Side-chain swaps in a minibinder against a bacterial serine aminopeptidase

The target is a bacterial serine aminopeptidase S33 domain-containing protein, or possibly one domain of it.

Target sequence: MKQLIITLVFFTFFISKNAFAQSKTIEFPAEDGVTITADLYLIEDAKAPFIILFHQAGYSRGEYLEIAPKLNKLGFNCMAIDQRSGKGVNGIKNETNKSATALNKKTKYPDAIPDVEAAFNYVKNELKASKIIIWGSSYSAALVLYLGSQHPNEIAGILSFSPGEYFKIDGKEIKSYTSKIICPVFITSAKNEHDSWKGMYDMITSEKSYFLPKVKGKHGSKALWENSKENEDYWRAVTEFLKKI

Starting binder: MFEFSDDEEALIERIRAAAAAGNEAAMFDLAFGDDDDDEVVLPSEFRVAFMRFMDEGSPSQFDDFLDAFRRA

Modelled complex:
């Protein structure tokens, strides 16, 4: 008998000399058998709100290497996953894409829906997080708006970085799902990307806010990287939103 | 029919060169204005279509994508 989960990765909590959280790499299955690789960034307070971080096109969980520790300092547990649509960034190869490819699964943007569902279910059912926040960059910014529409009573907040109508789900545009969200939603992007997501923002009926940079800004969550010129303004807006959850 | 400015056309030529090299990372960086020295940004309509192209196609099909985008 093959186990659905071959190995429960035992993670241990370490007291860090630097007082910063350290990540642990774990694996868990998506419903179709693809192995999801993720990094856990846990703080001492296991009851603190939990942010699940989803990367942009072409990337991996490496998008969040500098972001997740800063979210830890703000009082949030985090998990950054590899999704099957991606390749790598910041020296971190996408292991979920490798697993999906080895199983001959499709790896287009909407084919990552099982991956983001598995991550949500893992945090809810295995980690038993009391308050779950979802965060997506680029194509994952659209995925988290969809995911929030599918779990309206179980998701406490959504952060969406540069969403757009990049793909349809069940033949429907992303904006058709945003009216079903009941939690607070934050959308941001590069300055000239507002037109790409204004329609889906306008359809949100729950508490919502947005941020646009004063100058060009950046596409996706890399707007928060230290080498992004306006990163502090983005961090201020993100921090303001997270305080209200 | 979509028209690019001269500065936008110059940026598109840099994307074409990255496509010819098979360099998808450079194509994304250029299309989304990740070069801090570059003040030109491509229109949001192009960048949305570009995202779909990068998912469904390959770098070798960039000229076909660009021709189709300009005619729409």
């Amino acid at each position: 008998m093959k186990q659905l989960i071959i190995t429960l990765v035992f993670f241990t909590f370490f007291i860090s000399k630097n007082a910063f959280a350290q990540s642990k790499t774990i694996e868990f299955p998506a419903e179709d058998g693809v192995t999801i690789t993720a990094d856990l960034y846990l703080i001492e307070d296991a009851k603190a709100p939990f942010i699940i971080l989803f990367h942009q096109a072409g990337y991996s969980r490496g998008e969040y290497l500098e972001i997740a520790p800063k979210l830890n300092k703000l009082g949030f547990n985090c998990m950054a996953i590899d999704q099957r649509s991606g390749k790598g960034v910041n020296g971190i190869k996408n292991e979920t894409n490798k697993s999906a490819t080895a199983l001959n699964k499709k790896t287009k943007y909407p084919d990552a829906i099982p991956d983001v569902e598995a991550a949500f279910n893992y945090v809810k059912n295995e980690l038993k997080a009391s308050k779950i926040i979802i965060w997506g960059s680029s194509y994952s910014a659209a995925l988290v708006l969809y995911l929030g529409s599918q779990h309206p009573n179980e998701i406490a907040g959504i952060l969406s970085f540069s969403p757009g109508e990049y793909f349809k789900i069940d033949g429907k545009e992303i904006k058709s799902y945003t009216s079903k969200i009941i939690c607070p939603v934050f959308i941001t992007s590069a300055k000239n990307e507002h037109d790409s997501w204004k329609g889906m923002y306008d359809m949100i009926t729950s508490e919502k806010s947005y941020f646009l940079p004063k100058v060009k800004g950046k596409h996706g969550s890399k707007a928060l990287w230290e080498n992004s010129k306006e990163n502090e303004d983005y961090w201020r807006a993100v921090t303001e939103f997270l305080k209200k959850i | 029919m979509f028209e690019f400015s001269d500065d936008e056309e110059a940026l598109i030529e840099r994307i074409r060169a990255a496509a010819a090299a098979g360099n998808e990372a450079a194509m994304f960086d250029l299309a989304f204005g990740d070069d801090d020295d570059d003040e030109v940004v491509l229109p949001s309509e192009f960048r949305v279509a570009f995202m779909r192209f990068m998912d469904e196609g390959s770098p070798s099909q960039f000229d076909d994508f660009l021709d189709a985008f300009r005619r729409a």

Every structure and binding outcome here is a computed prediction, not a measurement.

Q: Does E24D+V41M+E56A help or harm predicted binding compared with the reference, the best binder so far and for now the starting one?

A: It harms it. Shortening binder Glu24 to Asp loses a salt bridge to target Lys87. Binder Met41 rests against target Asn192 and Lys216 as Val did, while Ala56 gives up a faint contact. Binder Gly33 also loses its backbone hydrogen bond to Lys216. No single swap can be blamed.

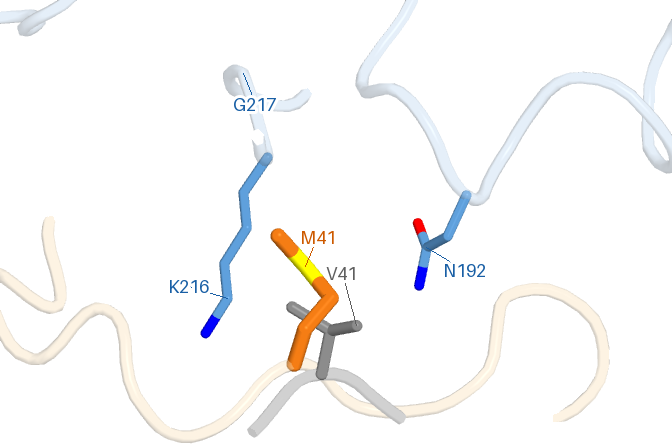
V41M near target Asn192, Lys216 and Gly217, with the old side chain gray, the new one orange and target residues blue. In every panel, a dashed line is a polar contact in that particular model; the text follows the consensus of the predictions, so the two can differ.

Q: Is predicted binding up, down or flat with S44A?

A: Flat. Binder Ser44, in the third helix, only grazes target Asn192, Glu193, Asp195 and Ser196, and Ala still brushes two of them. The hydroxyl appears to add little, and the reference stays.

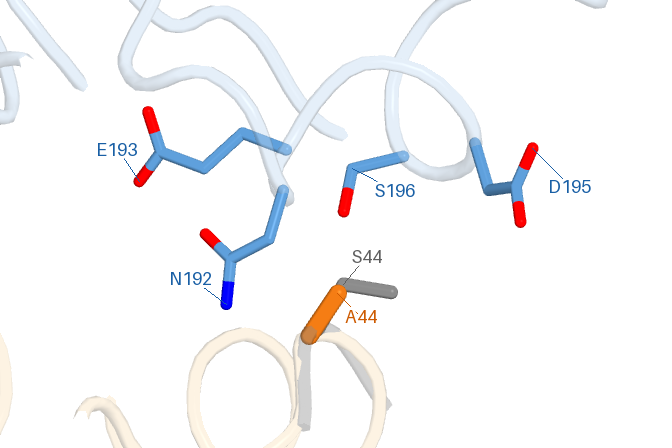
S44A beside target Asn192, Glu193, Asp195 and Ser196.

Q: Which is predicted to bind more tightly, F32S+S44D+M51Q or the reference?

A: The reference, by far. Its Phe32 lies against target His219, and its Met51 nestles among target Ala57, Tyr109, Tyr139 and Tyr166. Making both polar while putting Asp44 near acidic target residues could be costly, but the variant has no reliable modelled placement, so its contacts cannot be read.

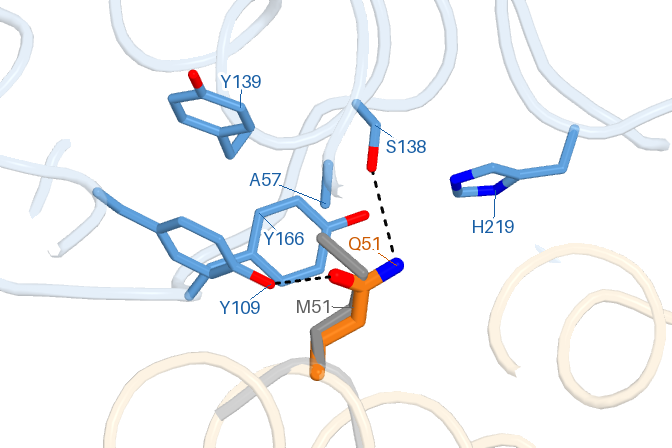
M51Q among target Ala57, Tyr109, Tyr139, Tyr166 and His219.

Q: Does D36E help or harm predicted binding?

A: Neither, really. In the binder's acidic loop, Glu36 keeps the contact with target Lys229 but loses Asp's salt bridge to Lys218, and binder Met51 slips off target Tyr139. Neither contact seems essential, and the swap is not kept.

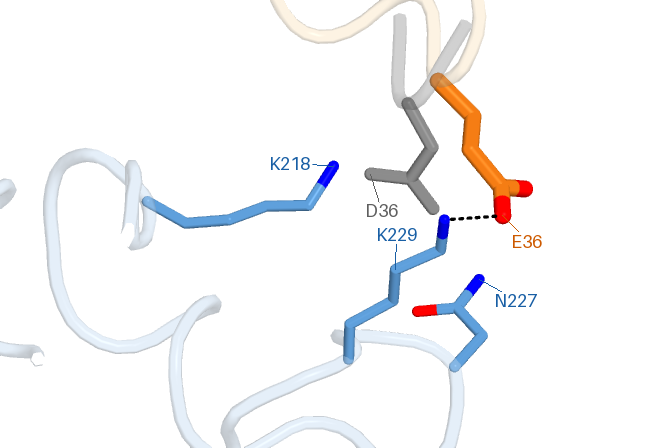
D36E near target Lys218, Asn227 and Lys229.

Q: Up, down or flat: where does D38Y+M51F+D55H send predicted binding?

A: Sharply down. Binder Tyr38 keeps its backbone hydrogen bond to target Lys216. Binder Phe51 still meets three target tyrosines but loses Ala57 and the backbone bond to Tyr109. Binder His55 makes neither of Asp's hydrogen bonds, to target Lys108 and Tyr109. New contacts between the second helix and target Tyr59 apparently do not compensate.

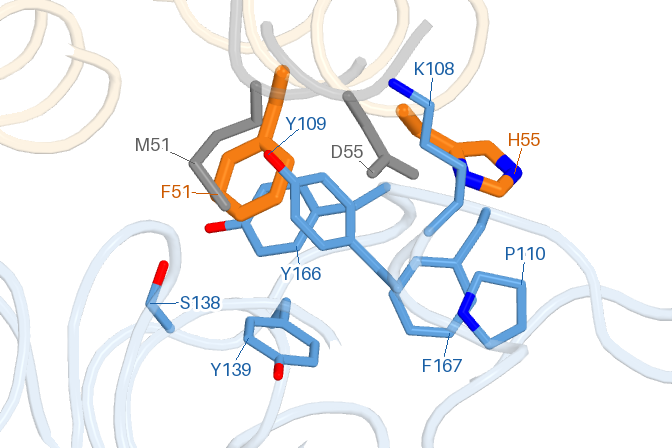
M51F and D55H with target Lys108, Tyr109, Tyr139, Tyr166 and Phe167.

Q: Between D55Q and the reference, which has the stronger predicted binding?

A: The reference, by a wide margin. Binder Asp55 bonds through its backbone to target Lys108 and through its side chain to the backbone of target Tyr109. Gln touches both residues and Pro110 but makes neither bond. This lone swap suggests that a short carboxylate suits the spot, accepting a backbone hydrogen bond where a longer, neutral amide does not.

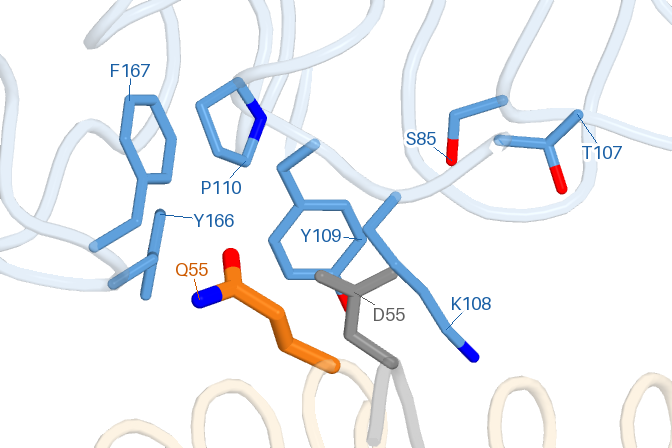
D55Q beside target Lys108, Tyr109 and Pro110.

Q: Is F32W+S44A+R52Q expected to help or harm binding?

A: To harm it. Binder Trp32 reaches beyond target His219 to Tyr166 and Glu193, while binder Arg47 loses its bonds to target Asn192 and Glu193, and Glu24 its salt bridge. Binder Gln52 only skims Tyr166, where Arg lay against it. Since S44A alone is neutral, the other two swaps are likelier causes.

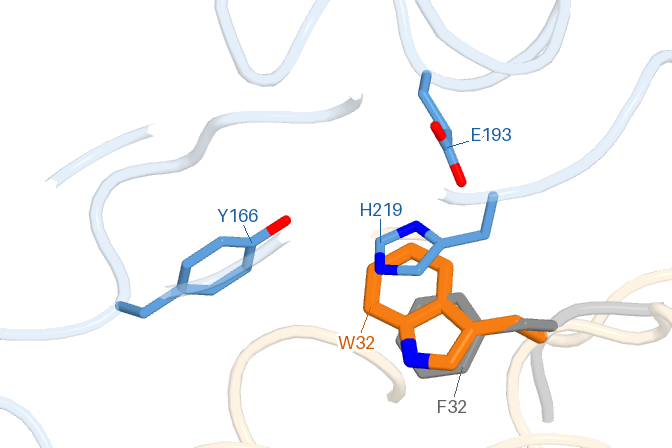
F32W with target Tyr166, Glu193 and His219.

Q: Does predicted binding go up, go down or stay flat with E24A?

A: It goes down. Ala cannot make the salt bridge from the binder's second helix to target Lys87. Farther away, binder Val41 leaves target Lys216 and binder Arg47 loses its hydrogen bond to target Asn192. The cost may reflect both the missing charge and a shift in how the binder sits.

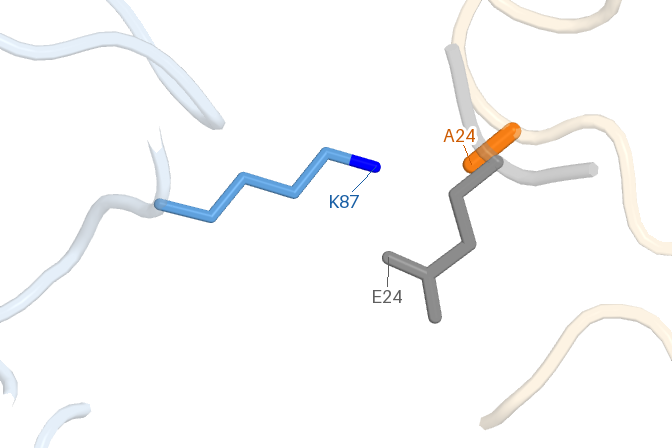
E24A and target Lys87.

Q: Which should hold the target more tightly in the model, D35E+D38Q+E56R or the reference?

A: The reference does. Binder Glu35 loses the backbone hydrogen bond to target Lys216, though Gln38 keeps its own. Binder Arg56, like Glu, hardly reaches target Lys108, and binder Arg47 loses its bonds to target Asn192 and Glu193. Shedding negative charge near lysines may contribute, but the swaps cannot be separated.

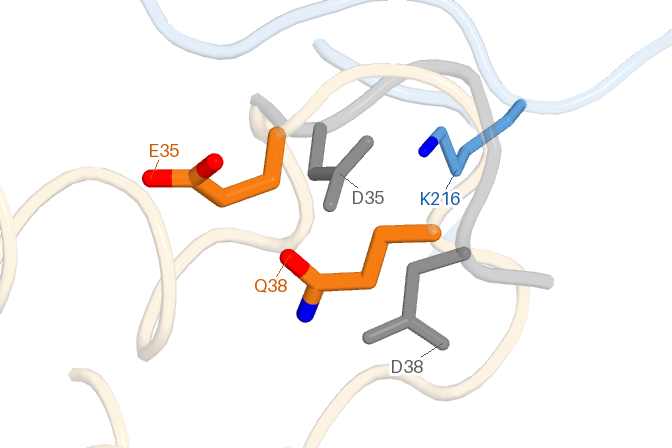
D38Q and D35E beside target Lys216.

Q: Does E24W+D36T+M51F help or harm binding in the prediction?

A: It harms it badly. Binder Trp24 finds no lasting partner in place of target Lys87, and binder Thr36 abandons target Lys218 and Lys229. Other loop contacts with target Lys216 and Lys222 also go. Binder Phe51 keeps most of Met's contacts, losing only target Tyr139, so the missing acids may matter as much as the new ring.

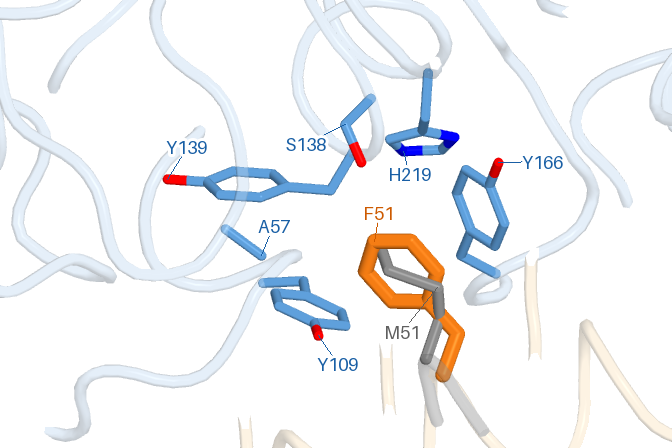
M51F among target Ala57, Tyr109, Tyr139 and Tyr166.

Q: Up, down or flat for predicted binding with R47Y+V48L+D55I?

A: Far down. Binder Tyr47 touches target Asn192 but loses Arg's hydrogen bond there and its salt bridge to Glu193. Binder Leu48 sits on target Tyr166 as Val did. Binder Ile55 meets target aromatic rings but lacks Asp's hydrogen bonds. Although neighboring binder backbone now bonds to target Lys108, trading these polar groups for nonpolar contact seems a poor exchange.

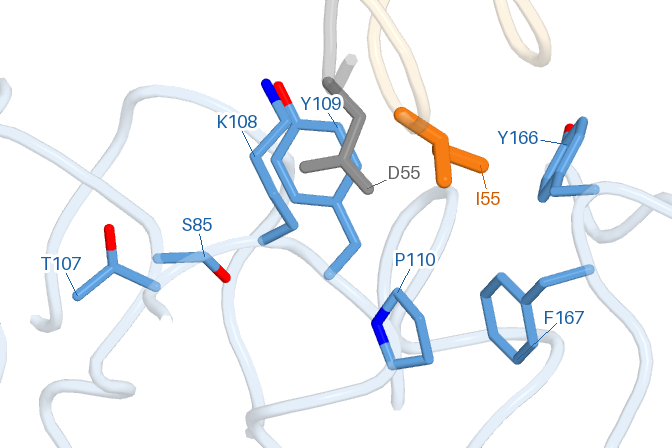
D55I near target Lys108, Tyr109, Tyr166 and Phe167.

Q: Compare R52K with the reference: which is the tighter predicted binder?

A: Neither; they look equivalent. Binder Lys52 lies on target Tyr166 as Arg does, suggesting that either long, positive side chain can cover the ring. Binder Met51 again leaves target Tyr139 at no evident cost. The reference is unchanged.

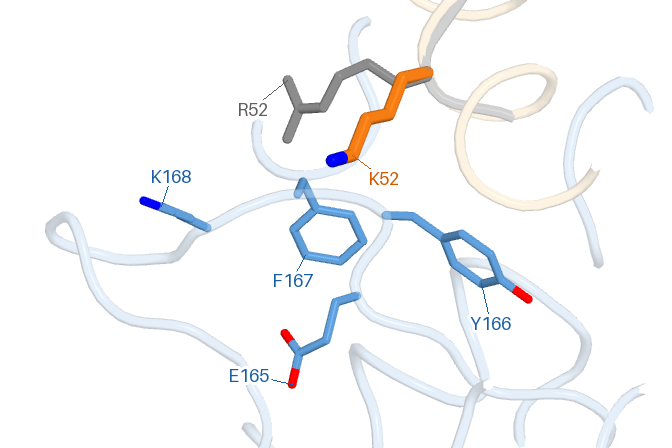
R52K beside target Glu165, Tyr166, Phe167 and Lys168.

Q: Is D38S+M51F+D55Q a help or a harm to modelled binding?

A: A large harm. Binder Ser38 preserves the bond to target Lys216, as a backbone interaction allows. Binder Phe51 stays among the target tyrosines without its hydrogen bond, and Gln55 merely touches target Tyr109. D55Q is already very costly alone, so this says little about Phe51.

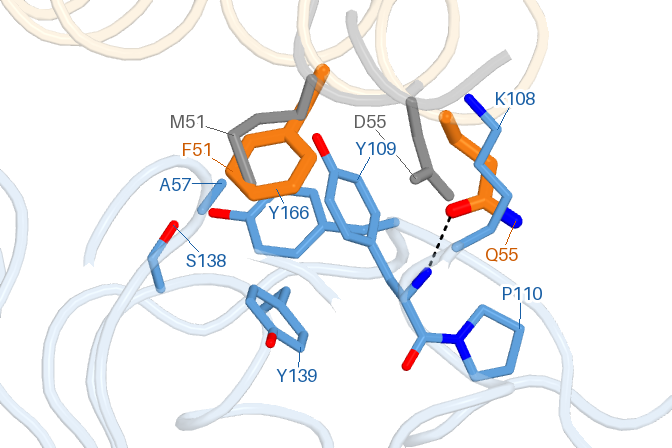
M51F and D55Q with target Lys108, Tyr109, Tyr139 and Tyr166.

Q: Is predicted binding up, down or flat with F28R+D36E+V48L?

A: Up, and this variant becomes the reference with all three swaps. Binder Arg28 meets target Ala57 as Phe did, and Leu48 stays on target Tyr166. Binder Glu36 has no stable partner, and Arg47 loses its salt bridge to target Glu193. The contacts do not explain the gain. D36E alone was flat, which hints at the other swaps or the combination.

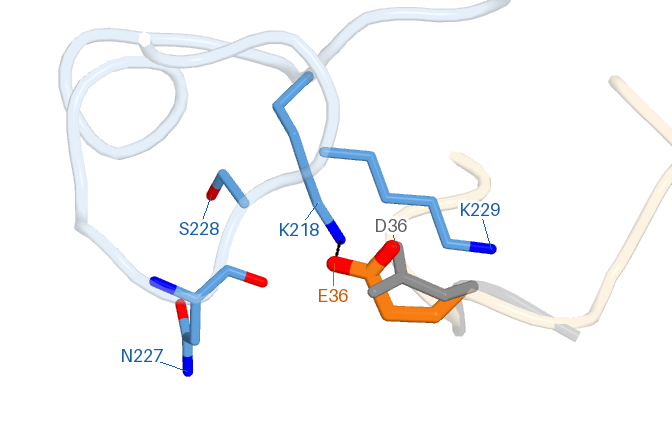
D36E near target Lys218, Asn227, Ser228 and Lys229.

Q: Which is predicted to bind better, E24V+E36H+D55V or the new reference?

A: The reference, overwhelmingly. The variant removes three binder acids, including Glu24, which pairs with target Lys87, and Asp55, which bonds to the backbone of target Tyr109. No trustworthy complex emerges to inspect, but the outcome agrees with the earlier single swaps at those two positions.

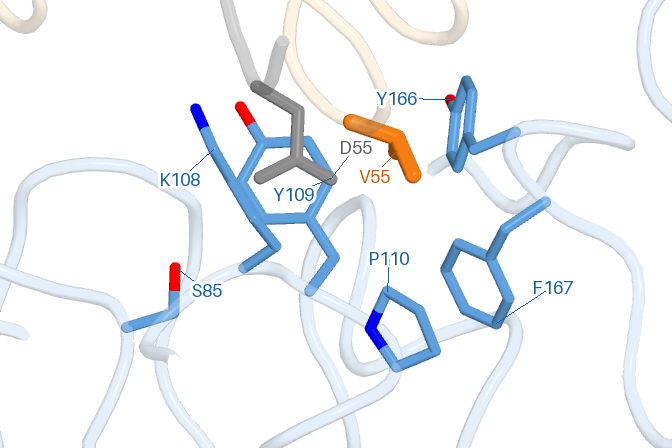
D55V near target Lys108, Tyr109, Pro110 and Tyr166.

Q: On this reference, does S44A help or harm predicted binding?

A: Neither. Binder Ser44 lightly touches target Asp195 and Ser196, and Ala only the latter. Again the hydroxyl looks dispensable, and Ser stays.

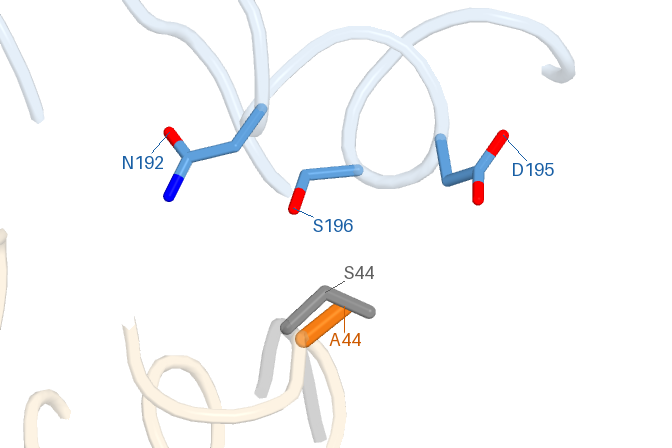
S44A beside target Asn192, Asp195 and Ser196.

Q: Up, down or flat: what does R47K do to predicted binding?

A: Up, and Lys47 joins the reference. Here binder Arg47 only bonds to the backbone of target Asn192. Lys bonds to Asn192 too, and also lies against target Glu193 and forms a salt bridge with it. Binder Leu42 gains a backbone bond to Asn192, and Arg52 settles on target Tyr166. The slimmer positive group plausibly fits this arrangement better.

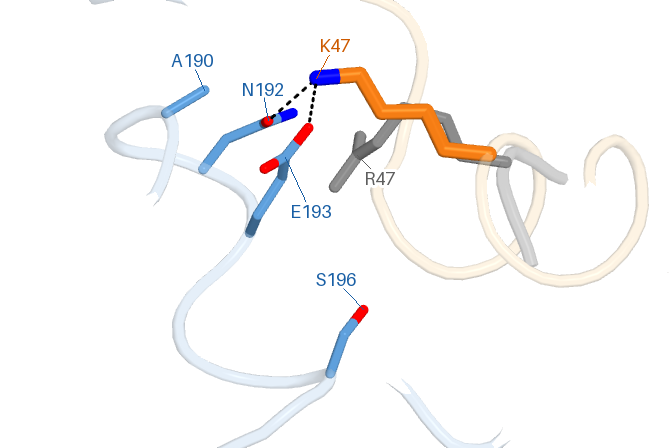
R47K with target Ala190, Asn192, Glu193 and Ser196.

Q: Which has the tighter predicted grip, E36L+L48F+M51W or the reference?

A: The reference, by a long way. Its Glu36 now reaches target Lys218 and Lys229, and Leu loses both. Binder Phe48 and Trp51 touch more of the target, with Trp adding hydrogen bonds to Tyr109 and Ser138, yet binder Gly33 and Asp35 lose their backbone bonds to target Lys216. The bulky rings may displace the binder, though the lost acid could also contribute.

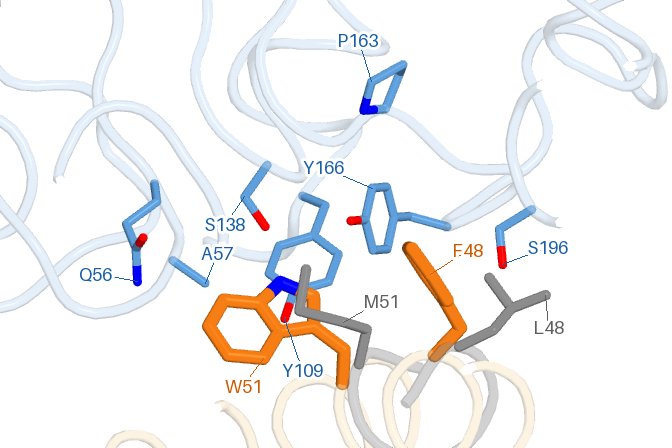
M51W and L48F near target Ala57, Tyr109, Ser138, Tyr166 and Ser196.

The best design overall carries F28R+D36E+R47K+V48L. It is predicted to bind far better than the starting binder, with a confidently modelled interface.

Final binder: MFEFSDDEEALIERIRAAAAAGNEAAMRDLAFGDDEDDEVVLPSEFKLAFMRFMDEGSPSQFDDFLDAFRRA

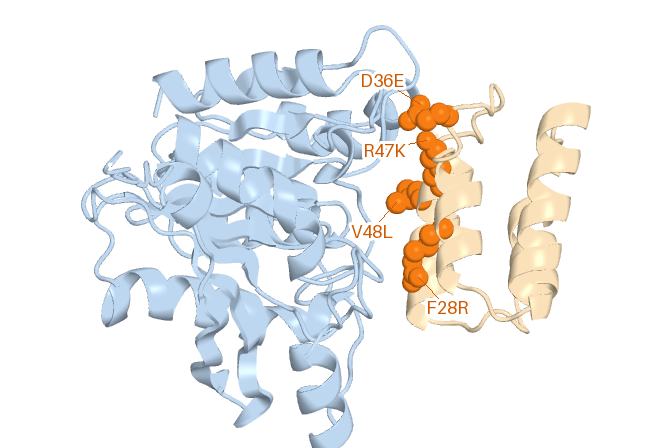
The final complex, with the target pale blue, the binder pale orange and side chains that differ from the start as orange spheres.

The predictions favor a third helix that covers the target's tyrosines and is held by polar contacts on either side. Binder Asp55 has the clearest support, with its short carboxylate bonding to the backbone of target Tyr109; every variant replacing it fares far worse. At binder position 47, Lys is favored for target Asn192 and Glu193. Between them, flexible Met51 meets target Tyr109, Tyr139 and Tyr166, while Leu48 and Arg52 cover Tyr166. Lys also serves at 52, and Ser or Ala at 44.

The predictions also favor an acidic loop facing the target's lysines. Binder Asp34 pairs with Lys222 and Glu36 with Lys218, while the backbones of binder residues 33, 35 and 38 bond to Lys216. In the second helix, Phe32 rests on target His219 and Arg28 on Ala57, though neither is tested alone. Binder Glu24 is worth keeping because its removal is costly, even though its bridge to target Lys87 is not evident in the final model.

The predictions discourage replacing Asp55 or stripping acids from the binder's contact face. Phe, Trp and Gln at position 51 all appear only in much weaker variants, always alongside other swaps, so Met is the safer choice. Larger side chains that touch more of this target do not ensure better predicted binding, particularly when hydrogen bonds and salt bridges are lost along the way.